# Substitutions in a minibinder against CtsR

The target was the transcriptional regulator CtsR from Bacillota.

Target sequence: MANEIEKYLKRLLEGQRDGCLEIKRNDLAEVFMCVPSQINYVLETRFTHAQGYHVESRRGGGGYIKIVKLGVKEDEDLLTMVNSTVGKMISQQSGEGLIKRLEEEGFLTKRESILIRSIIDRNTLVLDLPDRDLIRARILRVVLISLLREDL

Starting minibinder sequence: SERAFRETGRRALAYLLALFRLEAQTAALRGGQPEDEEENQEDEDQQDQQLPPANQQRVQQLKQQNKEAGFQAVYFIEKFARMRDERRRAARQ

Structure prediction before any mutation:
């Protein structure tokens, strides 16, 4: 069920010229004869920022979902996203989120993700804030940029 | 030069390994922490203050060593990456 819903939504997104799909949650649930909570599950697990999507939902009478395909089509766009997400300082939670996103999009192997998470972990970087976040950001930036530019 | 490139990489690796070695020593003094807990310096300070006094002193020494190793690792990792990128561009031309 979840795989079929995912495929359907992705097909509809491909049909959108601007990469933006708006659909009523109830209409989608009716197509698949499922409960709205199944739709929420698919959105939360298959259409994440890490997978290159942004999902907005409106509460109340409208009950619609907006799905936007985020474009990472060039090496420069990817590197720009990494640099802006890492910033000058980065928390462990934010760094792990970025690593997970890159792994799910296929830019990092599982082994690379595990190693990088270990390097930036607060138990590895045993120093006080704010320096810990500063060092984490600089290490993460160099490692990720180096891995993502390997095809240069 | 090739020698400078390899030496920069060896130094970057040495400082990264120092971070893991210091992690093991620090974990032995602290007993471990939940991985999912958000970072909070006040909570970390309070946790360290509950350690025996000798362990508190040792943790502070390890924190200073980790700070030094961390900044050195950053310096050599960034230098190594720049040198590698320059060498790859030169090899293509």
């Amino acid at each position: 069920m979840a795989n079929e819903i995912e495929k359907y939504l992705k097909r509809l997104l491909e049909g959108q010229r601007d990469g933006c799909l708006e659909i009523k949650r109830n209409d989608l649930a009716e197509v698949f004869m499922c409960v709205p909570s199944q739709i929420n599950y698919v959105l939360e697990t298959r259409f994440t920022h890490a997978q290159g999507y942004h999902v907005e939902s409106r509460r109340g009478g409208g009950g619609y979902i907006k799905i936007v395909k985020l474009g990472v089509k060039e090496d420069e766009d990817l590197l720009t996203m990494v640099n802006s997400t890492v910033g000058k300082m980065i928390s462990q939670q934010s760094g792990e989120g970025l690593i997970k996103r890159l792994e799910e999009e296929g830019f990092l192997t599982k082994r690379e993700s595990i190693l990088i998470r270990s390097i930036i972990d607060r138990n590895t970087l045993v120093l006080d804030l704010p320096d810990r976040d500063l060092i984490r950001a600089r290490i993460l930036r160099v490692v990720l940029i180096s891995l993502l530019r390997e095809d240069l | 030069s090739e020698r400078a490139f390899r030496e920069t990489g060896r130094r970057a690796l040495a400082y990264l390994l120092a971070l893991f070695r210091l992690e093991a020593q620090t974990a032995a003094l602290r007993g471990g922490q939940p991985e999912d807990e958000e970072e909070n310096q006040e909570d970390e300070d309070q946790q360290d203050q509950q350690l025996p006094p000798a362990n508190q002193q040792r943790v502070q020494q390890l924190k200073q060593q980790n700070k030094e190793a961390g900044f050195q690792a950053v310096y050599f990792i960034e230098k190594f990456a720049r040198m590698r990128d320059e060498r790859r561009r030169a090899a293509r031309q």

All structures and effects on binding described here were computed, and none was measured experimentally.

## 1. E78N

In the starting design, the first reference, E78 on binder helix 3 formed a salt bridge with target R138 and lay against target V142. Relative to the reference, E78N was predicted to make the interaction much weaker, and it was dropped. The variant could not be placed reliably on the target. Asparagine is shorter than glutamate and uncharged, so loss of the salt bridge was a likely cause.

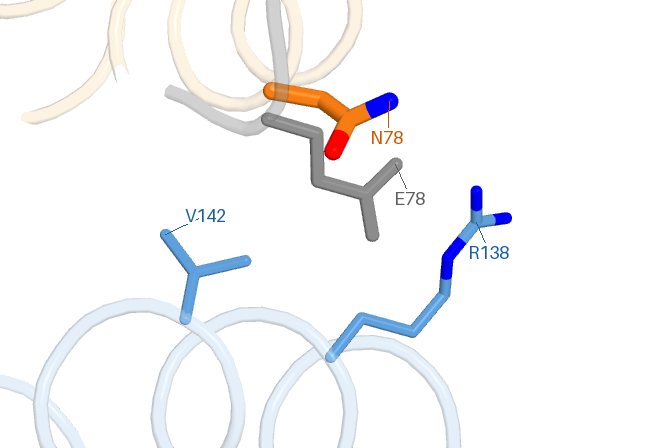
E78N near target R138 and V142, with the variant laid onto the reference pose, the old side chain in gray, the new one in orange and target residues in blue. The close-ups each come from a single predicted structure, whose polar contacts are dashed; some don't hold up in repeat predictions, and the text doesn't count them.

## 2. L62A+E78A

Two helix 3 residues became alanine: L62, which grazed target V126, and E78, the partner of target R138 and V142. Predicted recognition of the target was far poorer, and the reference stood. Again no trustworthy bound arrangement emerged. A contribution from L62A could not be excluded, but both variants lacking the glutamate fared badly, suggesting that target R138 needed an acidic partner.

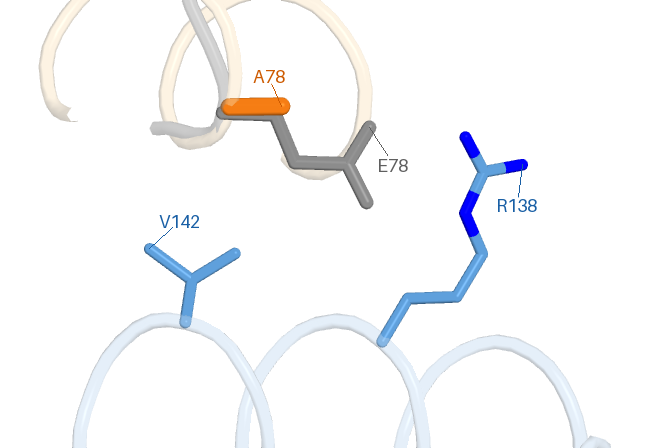
E78A beside target R138 and V142, with the variant superimposed on the reference pose.

## 3. F71W

F71, on binder helix 3, rested against target D131, L134 and I135. In the models, F71W appeared to boost binding greatly, and this variant became the reference. Tryptophan kept those contacts and added a hydrogen bond to target D131, although binder V74 lost contact with target I139. The indole probably suited this mixed patch because it offers both a broad face for nonpolar side chains and an NH donor, which phenylalanine lacks.

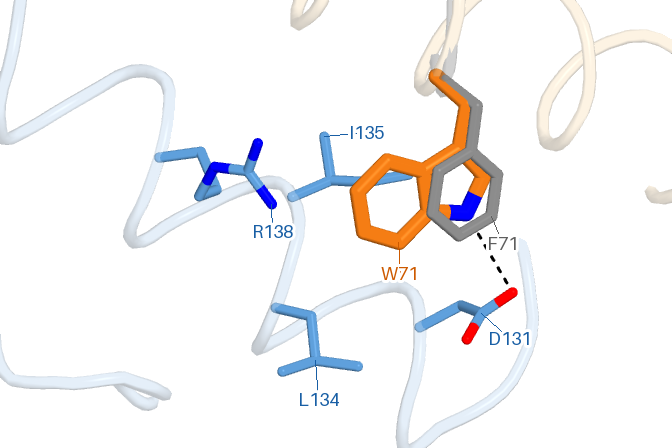
F71W among target D131, L134, I135 and R138, with the old binder laid onto the new pose.

## 4. N66V+G70A

On helix 3, N66 hydrogen-bonded to the backbone of target T124 and V126 and leaned on V126, while G70 just reached target I135. The modeled interface after N66V+G70A was plausibly less stable, and the pair was discarded. V66 contacted target V126 and L127, and A70 met target I135. However, the backbone hydrogen bonds vanished, binder W71 disengaged from target D131, and binder K63 no longer lay against target D128. In this combination, added nonpolar contact apparently did not cover the losses.

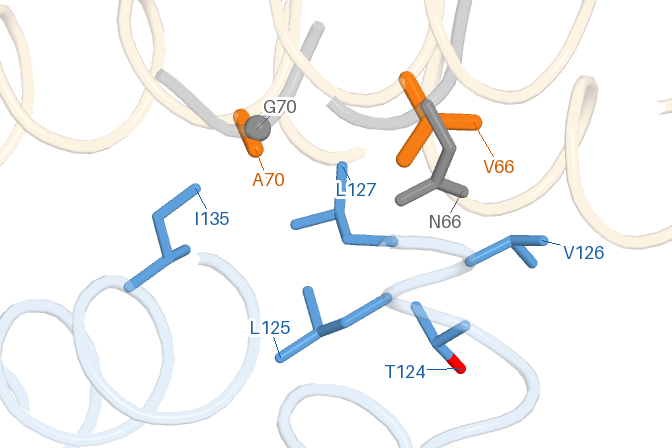
N66V+G70A with target T124, L125, V126, L127 and I135.

## 5. E23N+E39W

E23 on helix 1 touched target N123 and T124, hydrogen-bonding to the latter. Binder loop residue E39 formed salt bridges with target R132 and R136, bonded to the target's Q92 backbone, and lay against its R122, near the like-charged D133. With E23N+E39W in place, the target was predicted to be engaged less well, so the reference stayed. N23 touched target N123 and bonded to its backbone, while W39 retained only target R122. Lost polar contacts may have mattered, but neither substitution could be singled out.

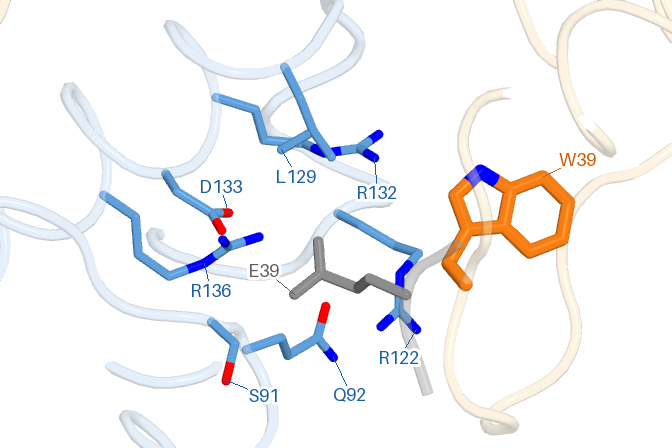
E39W with target Q92, R122, R132, D133 and R136 among the surrounding residues.

## 6. T26V+D36P

T26 on helix 1 sat against target V126, and D36 in the binder loop brushed target R122. T26V+D36P made the computed interaction stronger than that of the reference, and both were carried forward. Valine kept the V126 contact, and the P36 backbone accepted a hydrogen bond from R122, while binder E23 eased away from target T124. Valine may have matched its nonpolar neighbor better, and proline may have steadied the loop; their contributions were not separated.

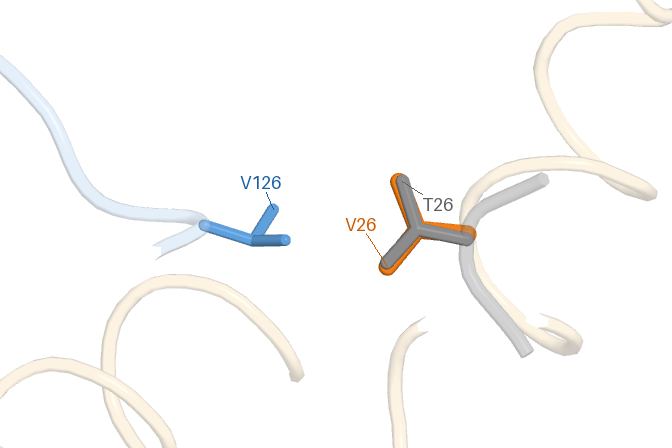
T26V next to target V126.

## 7. L16W+I77A

L16 on helix 1 made only glancing contact with target I119, and I77 on helix 3 pressed against target V142. In the L16W+I77A variant, modeled recognition was poorer, and neither substitution was kept. W16 reached target I119 and I139, but A77 scarcely met target V142. Binder E23 regained target T124, whereas binder W71 lost its hydrogen bond to target D131. Either thinner cover over V142 or the bulk of the new tryptophan could have been responsible.

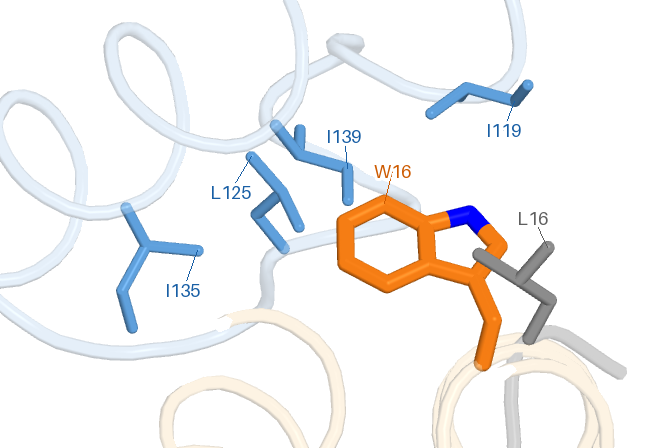
L16W with target I119, L125, I135 and I139.

## 8. N66I+R84H

Both positions lay on helix 3, where N66 bonded to the backbone of target T124 and V126, and R84 to target S146. According to the calculation, N66I+R84H appeared to compromise binding, leaving the reference unchanged. I66 lay against target V126 and L127, and H84 found no lasting partner. Binder K63 lost its packing with target L127 and D128, and binder W71 its bond to target D131. Isoleucine may have fitted the target loop awkwardly, though its effect was not isolated.

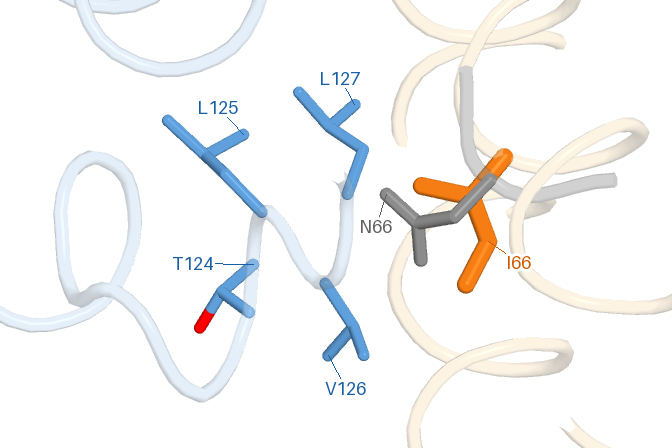
N66I beside target T124, L125, V126 and L127.

## 9. A81S+R88F

Toward the end of helix 3, A81 skimmed target V142, while R88 touched target L152 and hydrogen-bonded to its backbone. The predicted interface after A81S+R88F was plausibly as stable as before, and the reference was retained. S81 remained marginal, F88 kept the L152 contact without the hydrogen bond, and binder E23 regained target T124. A bond to the target's last residue, which may well be mobile, probably contributed little.

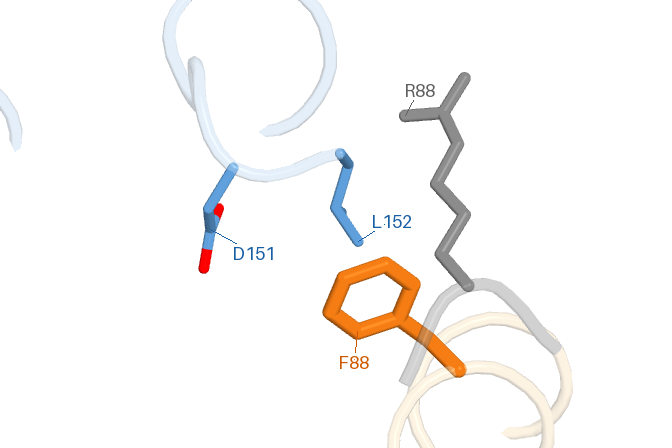
R88F near target D151 and L152.

## 10. F20N+R84K

F20 on helix 1 nestled against target S118, I119 and T124, and R84 on helix 3 hydrogen-bonded to target S146. With F20N+R84K in place, predicted engagement was far worse than with the reference, and the variant was dropped. N20 made no persistent contact. K84 formed a salt bridge with target E150, and binder R88 came near the like-charged target R149. Since lysine preserved the charge and found a partner, removal of the aromatic ring was the likelier cause.

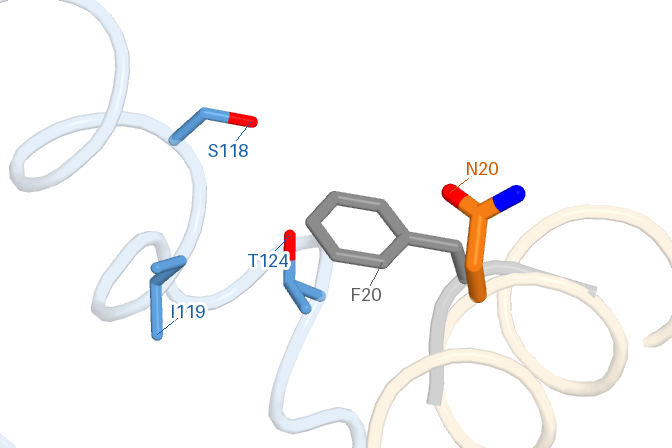
F20N with target S118, I119 and T124.

## 11. N66V

Binder N66, hydrogen-bonded to the backbone of target T124 and V126, was now replaced alone. Relative to the reference, N66V made the predicted interaction neither stronger nor weaker, and it was not adopted. Valine lay along target L125, V126 and L127, while binder K63 lost its packing with target L127 and D128. Nonpolar contact with the loop apparently offset the missing hydrogen bonds, so their loss alone did not explain variants 4 and 8.

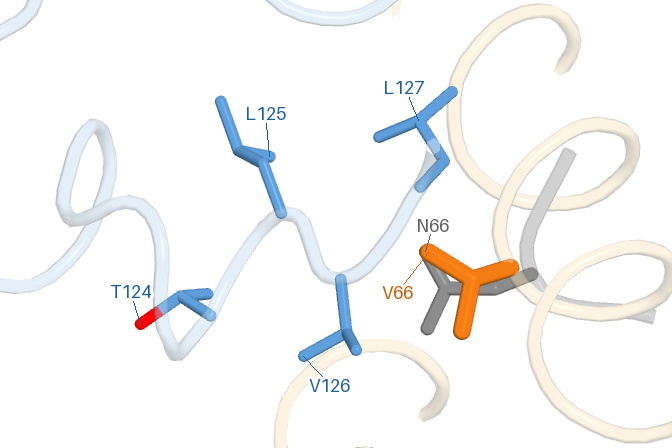
N66V alongside target T124, L125, V126 and L127.

## 12. E23G+D43A

E23 on helix 1 rested on target N123, whereas D43 on helix 2 had no consistent target contact. In the E23G+D43A variant, computed recognition was far better, and it became the reference. G23 only brushed target N123, T124 and V126, but binder L19 and N66 now contacted target L125, and N66 also bonded to the backbone of target L127. Binder K63 lost packing with target D128. Removing the side chain at 23 may have let the target loop settle closer, although D43A, which also removed a negative charge, could have contributed.

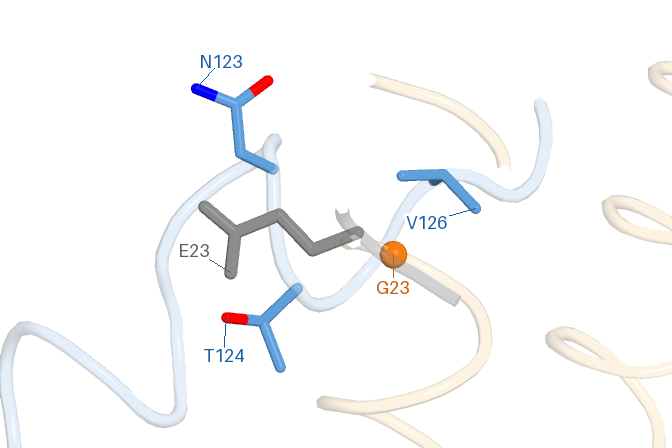
E23G facing target N123, T124 and V126.

## 13. E39W

Binder loop residue E39 still paired with target R132 and R136 and contacted target Q92 and R122. In the models, E39W alone appeared neutral for binding, and the reference stood. Tryptophan spread over target R122, L129 and R132. Binder P36 lost its bond to R122, and binder R84 and R88 their salt bridges to target E150. Ring packing, broader here than in variant 5, plausibly compensated for the lost charge pairing.

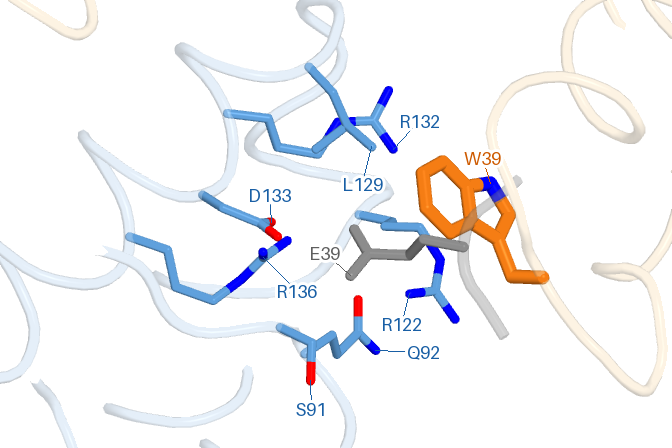
E39W amid target S91, Q92, R122, L129, R132, D133 and R136.

## 14. E39Q

This substitution kept the size of binder E39 but removed the charge that faced target R132, R136 and D133. The modeled interface after E39Q was about as stable as before, and glutamate was retained. Q39 touched target S91 and hydrogen-bonded to target D133, while neighboring binder E38 took up target Q92 and R122. Binder D85 lost its salt bridge with target R149. The loop seemed able to redistribute its contacts, perhaps helped by relief of the repulsion from D133.

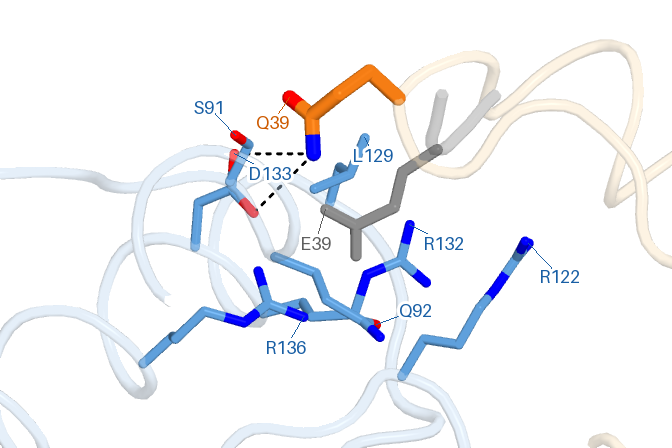
E39Q with target S91, Q92, R122, L129, R132, D133 and R136.

## 15. G70A+R84L

On helix 3, G70 lay at the edge of target I135, and R84 now paired with target E150. With G70A+R84L in place, the target was predicted to be engaged about as well as by the reference, which was kept. A70 settled against I135, L84 had no regular partner, and binder L16 gained target I119. Binder L19 left target L125, and target D131 lost its packing with binder K67 and its hydrogen bond with binder W71. Gains and losses may have balanced, and the salt bridge at 84 seemed dispensable.

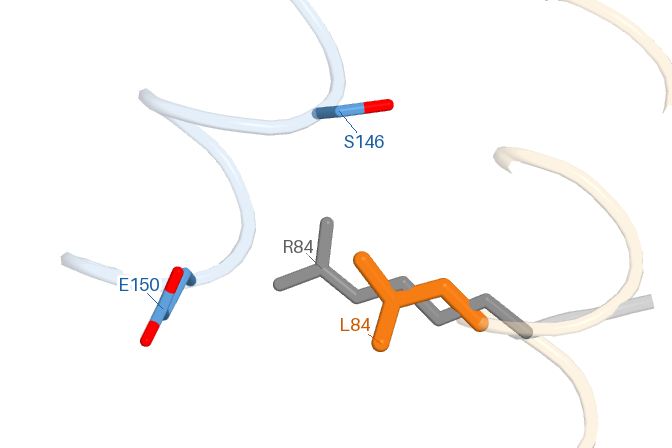
R84L near target S146 and E150.

## 16. N66V+W71F

Binder N66 bonded to the backbone of target T124, V126 and L127, while binder W71 covered target D131, L134 and I135 and hydrogen-bonded to D131. Relative to the reference, N66V+W71F was expected to weaken the interaction, and it was discarded. V66 contacted target L125, V126 and L127, but F71 kept only I135. Binder L19, K67 and V74 lost packing with target L125, D131 and I135, respectively. Variants 3 and 11 pointed to W71F as the likelier cause, though N66 had more to lose in this reference.

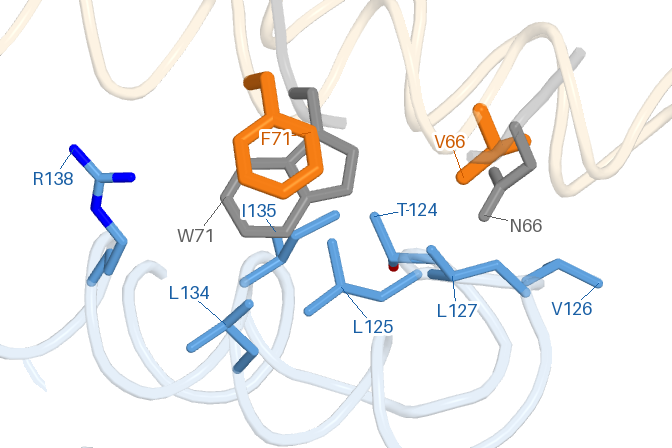
N66V+W71F with target T124 through L127, L134, I135 and R138.

## 17. A24M+P36Y

A24 on helix 1 lightly touched target N123, and the backbone of binder loop residue P36 bonded to target R122. In the A24M+P36Y variant, predicted recognition was intact but no better, so the reference remained. M24 found no stable partner, Y36 hardly reached R122, and binder Q33 gained contact with N123. The larger side chains probably added little because neither became seated on the target.

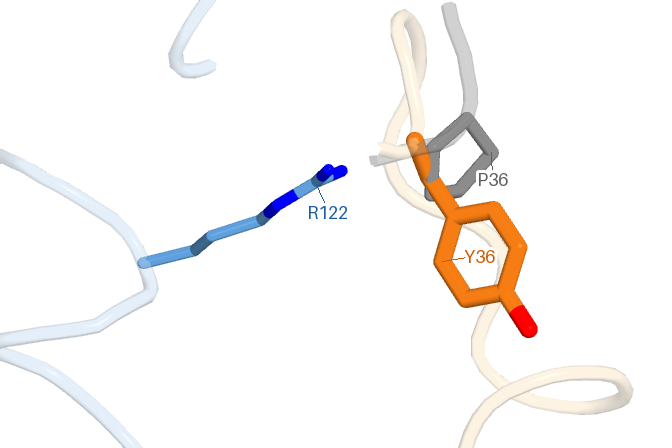
P36Y beside target R122.

## The best design and what the predictions favored

Variant 12 ranked highest, with predicted binding far better than that of the starting design. It carried E23G+T26V+D36P+D43A+F71W, and its interface was modeled with confidence.

Final sequence: SERAFRETGRRALAYLLALFRLGAQVAALRGGQPEPEEENQEAEDQQDQQLPPANQQRVQQLKQQNKEAGWQAVYFIEKFARMRDERRRAARQ

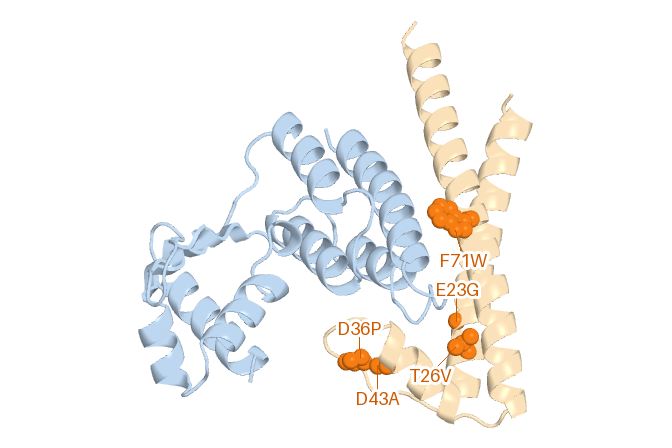
The final complex, with the target in pale blue, the binder in pale orange and side chains that differ from the start as orange spheres.

The predictions favored aromatic anchors at binder positions 20 and 71, and an acid at 78. F20 covered target S118, I119 and T124, while W71 combined packing on target L134 and I135 with a hydrogen bond to target D131. E78 paired with target R138, beside the nonpolar binder residues V74 and I77, which covered target I135, I139 and V142. Single substitutions supported W71 and E78; the case for F20 and I77 rested on paired ones.

Opposite the target loop from N123 to L127, the favored binder had glycine at 23, valine at 26 and asparagine at 66, suggesting a need for room and a close fit to the backbone. Valine at 66 was tolerated alone, but every paired substitution involving that position lowered predicted binding. Binder positions 36, 39, 84 and 88 were more permissive, each accepting a very different side chain in at least one variant.

The models argued against shortening and neutralizing E78, giving up the ring at 20 or the indole at 71, and combining extra bulk at 16 with a trimmed side chain at 77.